# Editing a nanobody against ribosomal protein bS16

The surface this nanobody covers joins the target's N-terminus, several strands and one face of a helix into a hydrophobic patch with a polar, partly charged rim. The target is bS16, a protein of the bacterial small ribosomal subunit.

Target sequence: MALKIRLQRHGATHRPFYRMVVTEASARRDGRFVEVLGTYEPQASKPENELSVKLDRVDYWKSVGAKPTDTAASLIRKARREAPAETEA

Starting nanobody: QVQLVESGGGVVQPGRSLRLSCAASGFTSDDYLMGWYRQAPGKQRELVASINSRSGSTNYADSVKGRFTISRDNSKNTMYLQMNSLKPEDTAVYYCARLELYYDPYYYPKMYWGQGTQVTVSS

Co-folded model of the target and the binder:
């Protein structure tokens, strides 16, 4: 399937943040997505709040053929390295 | 009740062709992805081919490009996979799948699966 994992920009002008989402590539409308997989706040006050990714949902969508963009793949790798050992599902 | 039913699997020699069919029933939406997945013993399930209901856009795994063709007949609510030049590496259970395209943050997306049809390519 032509499913993508990508970032969508949200937030106010002074506090941009991104949602990581699954989208269908031929659906080009802004804000359309299949599922929200996480958030990325590059200017987060606390480092632990910078990136939050539902890794089990990322794994699910990749298992059904979703392709991360280069930026999303980088953030997914970062989230895996930073994931606590007792992460709740 | 929604249902996906695969047919057309079998045992064939390398180089031969098979055509898989997937009949869908009970679905009312016209905005969906449909596709074929396969799972060989001891391997993860992989996408083989998919088609978007509205745009007609198709997508293929690199391992099957130029050999497999996905298509659909909307009048019969049926999707097909034409598999030409079959190789032993194509041996797997093939599953029909359908994803309803809802763009609602409060709706949990659901992918529907058929029961699978075995394709075996061996000498």
């Amino acid at each position: 399937m032509a499913l993508k994992i990508r970032l969508q920009r949200h937030g106010a002008t002074h506090r941009p943040f991104y949602r990581m989402v699954v989208t269908e590539a031929s659906a080009r409308r802004d804000g359309r997505f299949v599922e929200v997989l996480g958030t990325y706040e590059p200017q987060a006050s606390k480092p632990e709040n910078e990136l939050s990714v539902k890794l089990d949902r990322v794994d699910y969508w990749k298992s059904v053929g979703a392709k991360p963009t280069d930026t999303a793949a980088s953030l997914i790798r970062k989230a895996r390295r930073e994931a606590p050992a007792e992460t709740e599902a | 009740q929604v249902q996906l039913v695969e047919s057309g699997g079998g045992v064939v020699q390398p180089g031969r062709s098979l055509r898989l069919s997937c009949a869908a029933s009970g679905f009312t939406s016209d905005d969906y992805l449909m596709g074929w997945y396969r799972q060989a013993p001891g391997k993860q399930r992989e996408l083989v081919a998919s088609i978007n209901s509205r745009s007609g856009s198709t997508n293929y795994a690199d391992s099957v490009k130029g050999r497999f063709t996905i298509s659909r007949d909307n009048s019969k609510n049926t999707m097909y996979l034409q598999m030409n030049s079959l190789k032993p590496e194509d041996t797997a259970v093939y599953y029909c799948a359908r994803l309803e395209l809802y763009y609602d943050p409060y709706y949990y997306p659901k992918m529907y699966w058929g029961q699978g049809t075995q394709v075996t390519v061996s000498s």

All structures and binding effects here are computed, so however plausible, they remain unmeasured predictions. Numbering runs sequentially along each chain, without an antibody scheme. Each mutant edits the incumbent, the best nanobody so far, and is compared with it.

In the starting model, binder Leu33, Leu47, Ser50 and Met111 gather around target Met1, while binder Leu99 rests against target Leu3 and Trp61. At the rim, binder Asp31 forms a salt bridge with target Arg32.

## Mutant 1

Asn52Tyr, Tyr103Glu and Pro109Ala together come out far behind in the prediction. In the incumbent, Asn52 in CDR2 hydrogen-bonds to target Glu24 and Ser26. In CDR3, Tyr103 lies against target Arg32 and Phe33, and Pro109 against target Val34, Glu35 and Trp61. The mutant cannot be placed reliably, so any of these sites could be responsible.

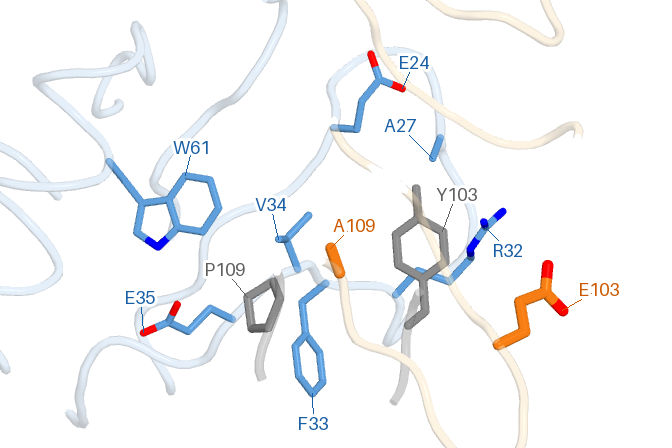
Pro109Ala and Tyr103Glu on the incumbent's pose, with old side chains gray, new ones orange, and target residues including Arg32, Phe33 and Trp61 blue. These views use one predicted model apiece and draw its polar contacts as dashes; only those that persist from model to model count as bonds in the text.

## Mutant 2

Tyr103Gln with Tyr108Lys is predicted to be tolerated, scoring about level, and the incumbent stays. Gln103 gives up the aromatic ring's contacts with target Arg32 and Phe33. Lys108 lies against target Arg57, which tyrosine only grazes, but this brings positive charges together, as does the approach of binder Arg54 to target Arg32. Gains and costs may cancel.

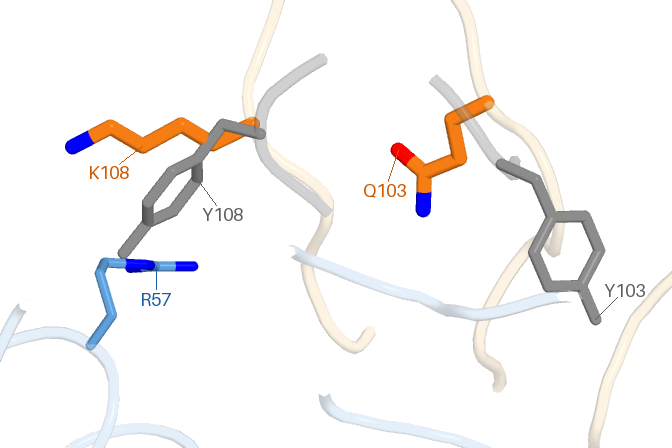
Tyr103Gln and Tyr108Lys with target Arg57, the old binder overlaid on the new pose.

## Mutant 3

Ser50Leu plus Ala97Phe gives a poorer predicted binder. Ser50 in CDR2 sits against target Met1, and Ala97 at the base of CDR3 just reaches it. Larger side chains could crowd that methionine, although there is no dependable pose to confirm this.

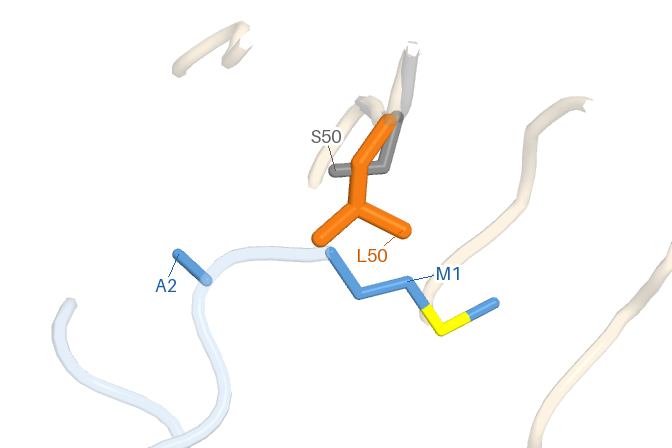
Ser50Leu laid onto the incumbent's pose beside target Met1 and Ala2.

## Mutant 4

Leu99Trp and Tyr108Phe, both in CDR3, are predicted to be severely damaging. Leu99 normally meets target Leu3 and Trp61, whereas Tyr108 only brushes target Arg57. The mutant's placement is uncertain, but an oversized indole in the hydrophobic patch seems a likelier cause than a lost peripheral hydroxyl.

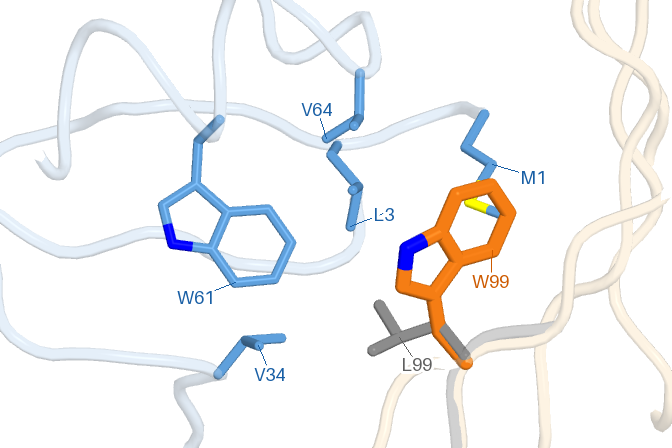
Leu99Trp on the incumbent's pose among target Met1, Leu3, Val34, Trp61 and Val64.

## Mutant 5

Tyr108Lys with Met111Val comes out ahead in the prediction, and both edits carry forward. Val111 in CDR3 keeps methionine's contacts with target Met1 and Val64, and its backbone adds a hydrogen bond to target Tyr60. Binder Ala97 closes on target Met1, and the backbone of binder Pro109 bonds to target Arg57.

The shorter side chain may let the loop settle closer, outweighing the same like-charge pairings seen in mutant 2. That comparison hints at Val111 as the helpful edit but does not isolate it.

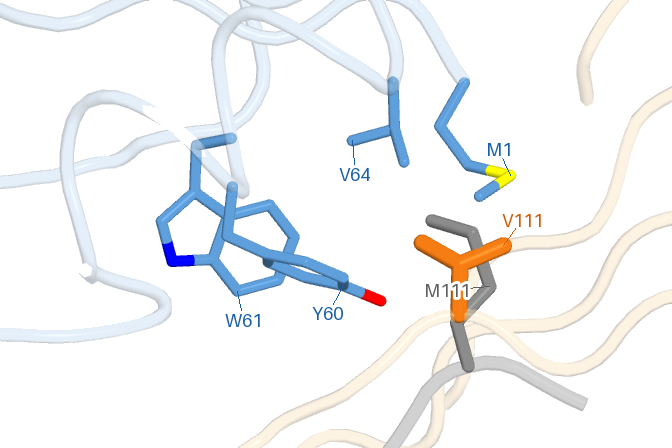
Met111Val with target Met1, Tyr60, Trp61 and Val64.

## Mutant 6

The pairing of Ser50Gly and Ala97Ile is inferior by the score. Gly50 nearly loses touch with target Met1, while Ile97 maintains alanine's contact with it. Binder Leu99 now reaches that methionine, but framework Tyr37 loses a hydrogen bond to its backbone, suggesting that the N-terminus sits less well in the reshaped pocket.

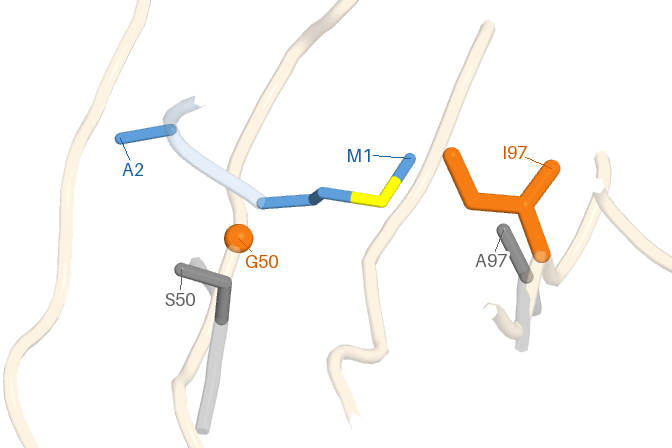
Ala97Ile and Ser50Gly around target Met1 and Ala2.

## Mutant 7

Asp31Tyr, Arg54Tyr and Val111Ile are predicted to destabilize the complex greatly. Replacing Arg54 removes a positive charge near target Arg32, but replacing Asp31 in CDR1 removes that arginine's salt-bridge partner. Ile111 also adds bulk beside the target helix. No trustworthy pose emerges, so the lost bridge and crowding are only candidate explanations.

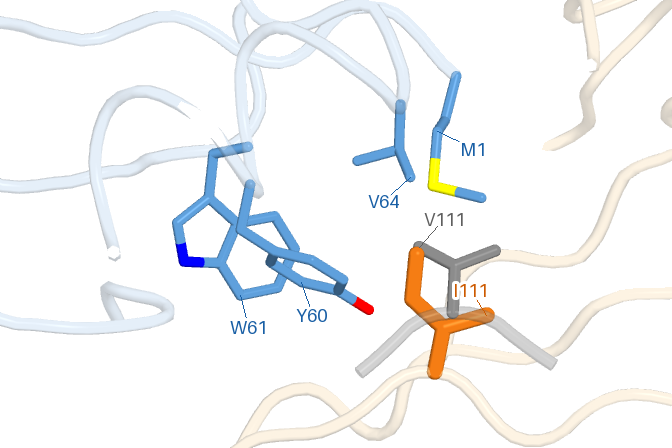
Val111Ile with target Met1, Tyr60, Trp61 and Val64.

## Mutant 8

With Tyr103Gln and Lys110Glu, the mutant is superior by the score and becomes the incumbent. Position 103 trades a hydrogen bond and packing with target Arg32 for faint contact with target Phe33 and Val34. Position 110 only skims target Tyr60 before and after.

These contacts do not explain the gain. Charge reversal may suit a loop near target Arg57, but neither edit is tested alone.

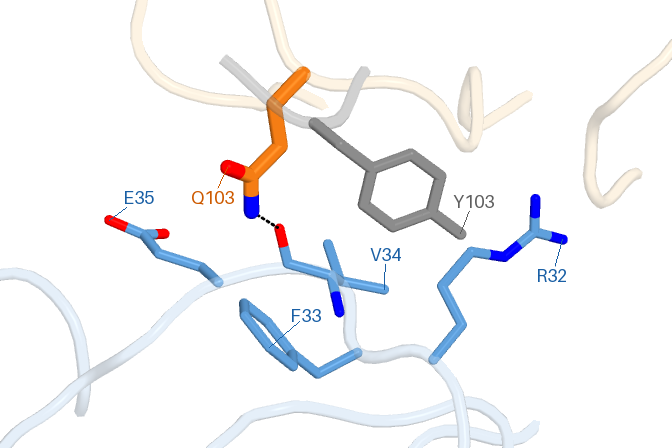
Tyr103Gln beside target Arg32, Phe33, Val34 and Glu35.

## Mutant 9

Gly35Arg combined with Arg98Ala makes a much poorer predicted binder. Gly35 in CDR1 and Arg98 in CDR3 have only marginal contact with target Met1, and the mutant finds no convincing pose. Arginine may not fit where glycine sits, or losing Arg98 may unsettle the base of CDR3.

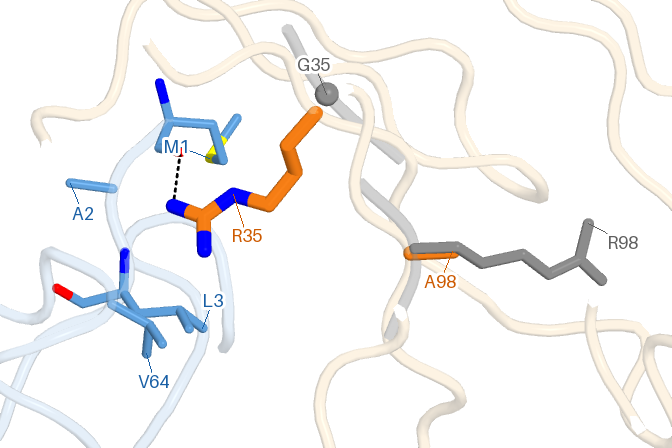
Gly35Arg and Arg98Ala with target Met1, Ala2, Leu3 and Val64.

## Mutant 10

Gly35Pro, Asn52Ser and Ser57Tyr fall far behind in the prediction. Asn52 hydrogen-bonds to target Glu24, while Gly35 and Ser57 merely graze target Met1 and Ser26, respectively. Serine may be too short to keep that bond, and proline may strain the binder's backbone. Without a reliable pose, both ideas remain conjecture.

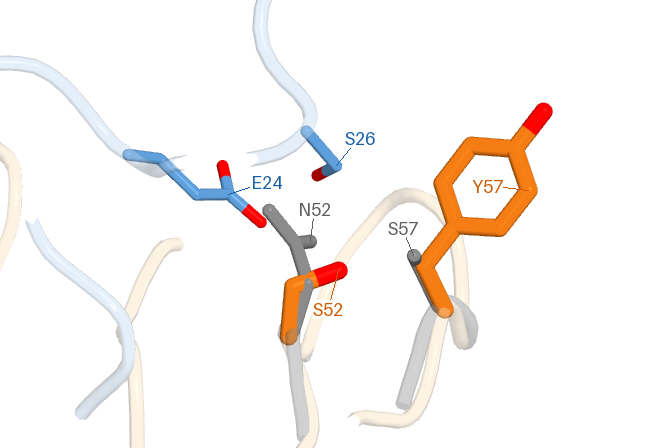
Asn52Ser and Ser57Tyr on the incumbent's pose near target Glu24 and Ser26.

## Mutant 11

Asp104Glu, Tyr106Gly and Pro109Ala are predicted to be advantageous, and all three enter the incumbent. Ala109 gives up proline's packing against target Val34 and Glu35 but keeps the contact with target Trp61 and the backbone bond to target Arg57. It adds a backbone hydrogen bond to target Glu35, plausibly through the amide hydrogen that proline lacks.

Glu104 just reaches target Phe33, and position 106 stays off the surface. Binder Leu101, Gln103 and Pro105 gain contacts with target Val34, Arg32 and Arg19, respectively, as though CDR3 has relaxed onto the target. Pro109Ala also appears in mutant 1, so it does not guarantee a gain.

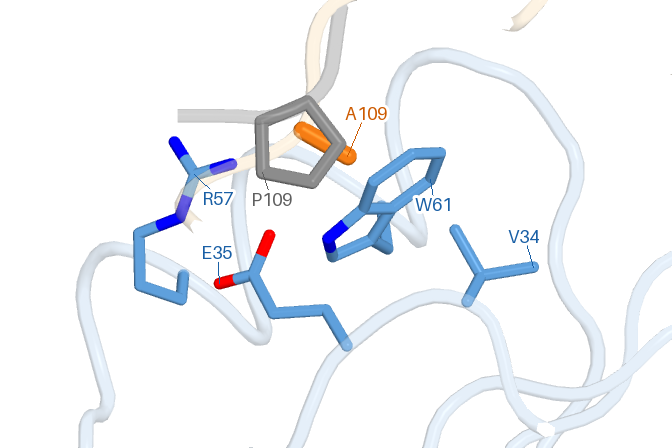
Pro109Ala with target Val34, Glu35, Arg57 and Trp61.

## Mutant 12

Ala97Leu with Ala109Leu is far inferior by the score. The two alanines lie directly against target Met1 and Trp61, respectively. The mutant's binding mode is unresolved, but leucines could push the surfaces apart and break the backbone hydrogen bonds at binder position 109.

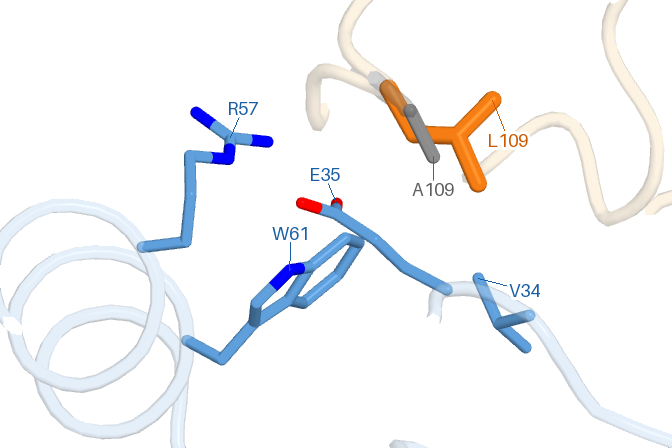
Ala109Leu with target Val34, Glu35, Arg57 and Trp61.

## Mutant 13

Ser50Ile and Leu99Val are predicted to destabilize the complex severely. Ile50 touches target Ala2 and Leu3, but lacks serine's hydrogen bond to the Ala2 backbone and its contact with target Met1. Leu99 spans target Met1, Leu3, Val34 and Trp61, of which the shorter valine keeps only Val34.

Binder Leu33 and Tyr37 also let go of target Met1. New contacts at target Arg32 and Phe33 apparently cannot compensate for the disrupted center.

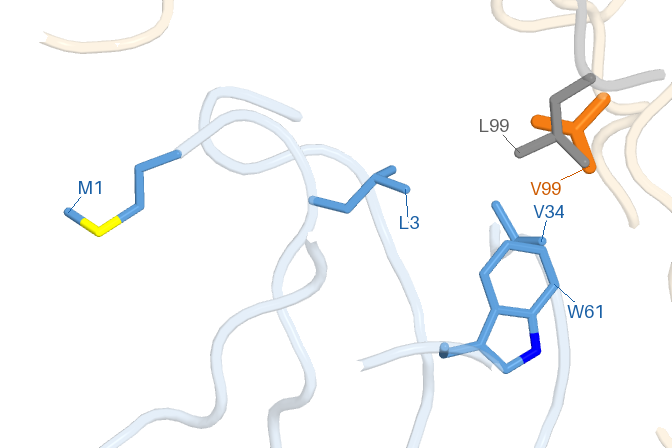
Leu99Val among target Met1, Leu3, Val34 and Trp61.

## Mutant 14

Ser57Gln plus Tyr107Phe comes out behind in the prediction. Both positions are peripheral: Gln57 retains light contact with target Ser26 but not Glu24, and Phe107 with target Glu35 but not Val34. Binder Leu101 also loses its hold on target Val34, so the cost may be indirect.

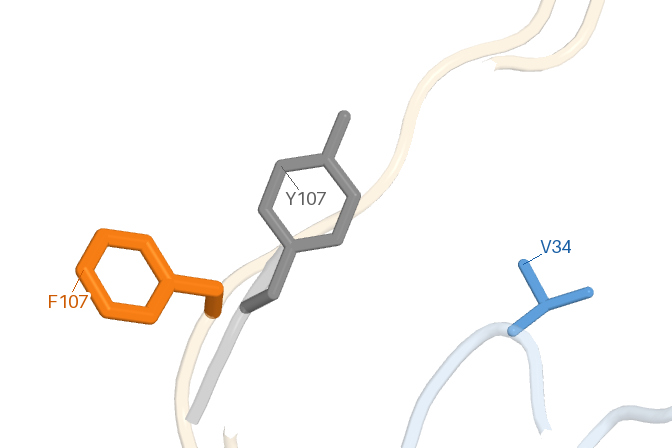
Tyr107Phe near target Val34.

## Mutant 15

Leu99Ile and the reversion Lys108Tyr yield a far poorer predicted binder. Ile99 keeps target Leu3, Val34 and Trp61 but loses Met1. Binder Tyr37 also releases that methionine, and binder Leu101 leaves target Val34. Tyr108 still meets target Arg57, now without charge repulsion. Isoleucine's branching may disturb the pocket, although the reversion could contribute.

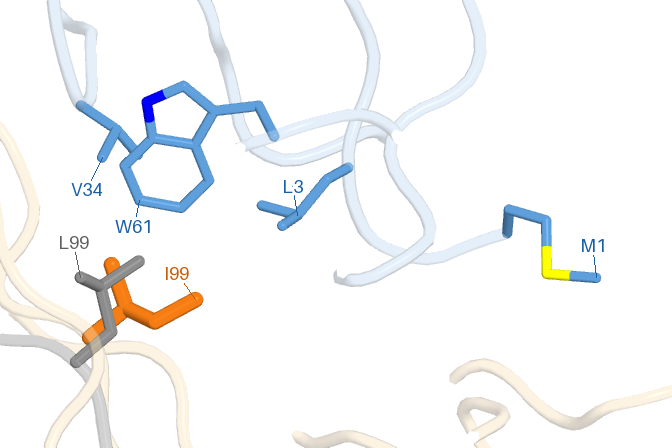
Leu99Ile among target Met1, Leu3, Val34 and Trp61.

## Mutant 16

Together, Ser50Ala, Asn52Tyr and Leu101Lys are predicted to be highly damaging. Ala50 and Tyr52 still touch target Met1 and Glu24, respectively, but the hydrogen bonds to target Ala2 and Glu24 disappear. Lys101 abandons target Val34, a poor partner for a charged side chain, and binder Pro105 and Val111 lose contacts too. Packing alone seems not to replace the polar bonds.

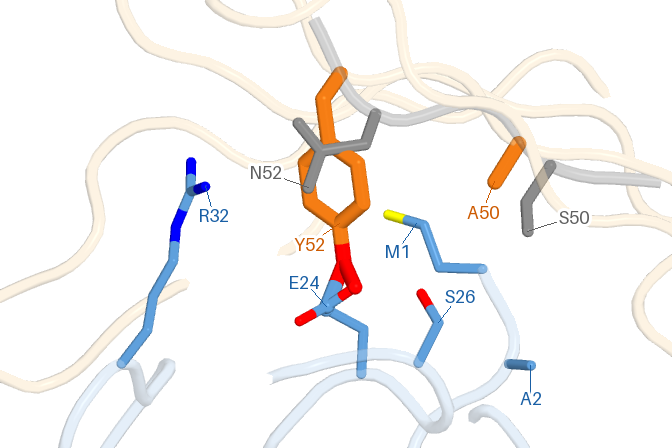
Asn52Tyr and Ser50Ala with target Met1, Ala2, Glu24, Ser26 and Arg32.

## Mutant 17

The mutant carrying Ser50Val and Glu110Trp is inferior by the score. Trp110 gains packing against target Arg57 and Tyr60, where glutamate hardly engages. However, Val50 makes no lasting contact, and binder Asn52 detaches from target Glu24. The losses in CDR2 probably outweigh the added aromatic surface.

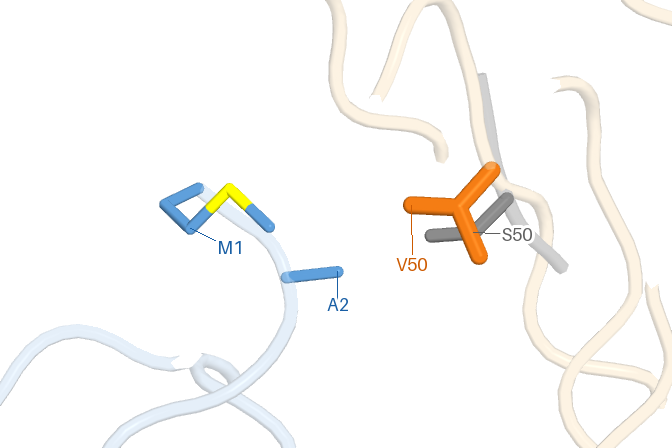
Ser50Val beside target Met1 and Ala2.

## Mutant 18

Asn52Arg with Ala109Asp ends up far behind in the prediction. No credible pose is available. Arginine could in principle pair with target Glu24, but may be too long for asparagine's place. Aspartate would put a negative charge beside target Glu35 and Trp61, where alanine fits.

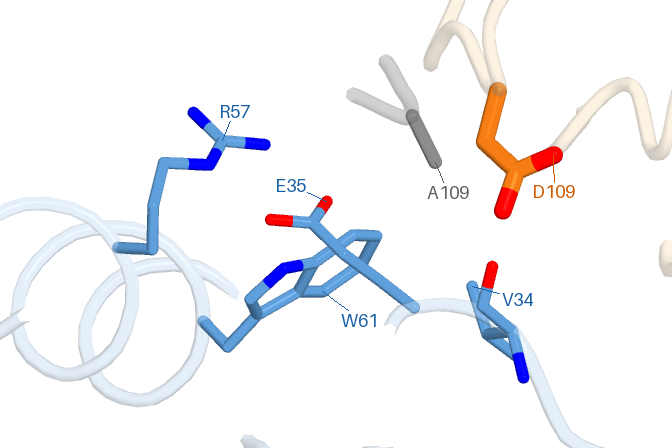
Ala109Asp on the incumbent's pose with target Val34, Glu35, Arg57 and Trp61.

## The resulting design

Mutant 11 is the best design overall: QVQLVESGGGVVQPGRSLRLSCAASGFTSDDYLMGWYRQAPGKQRELVASINSRSGSTNYADSVKGRFTISRDNSKNTMYLQMNSLKPEDTAVYYCARLELYQEPGYKAEVYWGQGTQVTVSS

It carries Tyr103Gln, Asp104Glu, Tyr106Gly, Tyr108Lys, Pro109Ala, Lys110Glu and Met111Val, all in CDR3. It is a far better predicted binder than the starting nanobody, with moderate confidence in the modelled interface.

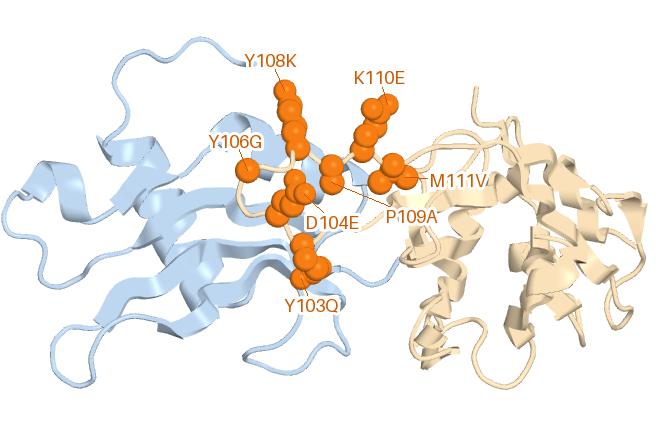
The final complex, with the target pale blue, the binder pale orange, and side chains that differ from the start as orange spheres.

## What this target wants

Every mutant combines edits, so preferences at single positions are inferences. The predictions favor a close-fitting pocket around target Met1, lined by binder Leu33, Tyr37, Leu47, Ser50, Ala97, Leu99 and Val111. Leucine suits position 99, where it also reaches target Leu3, Val34 and Trp61. Small residues suit binder positions 35 and 97.

Around this pocket, they favor precise polar partners: binder Ser50 for the target Ala2 backbone, Asn52 for target Glu24, and Asp31 for target Arg32. In CDR3, compact Ala109 and Val111 accompany backbone hydrogen bonds to target Glu35, Arg57 and Tyr60, while hydrophobic Leu101 covers target Val34. Like charges at the rim appear tolerable.

The predictions disfavor bulk at binder positions 35, 97 and 109, charge at 101 or 109, and replacing Ser50, Asn52 or Leu99, even with similar residues or in exchange for new contacts at the edge.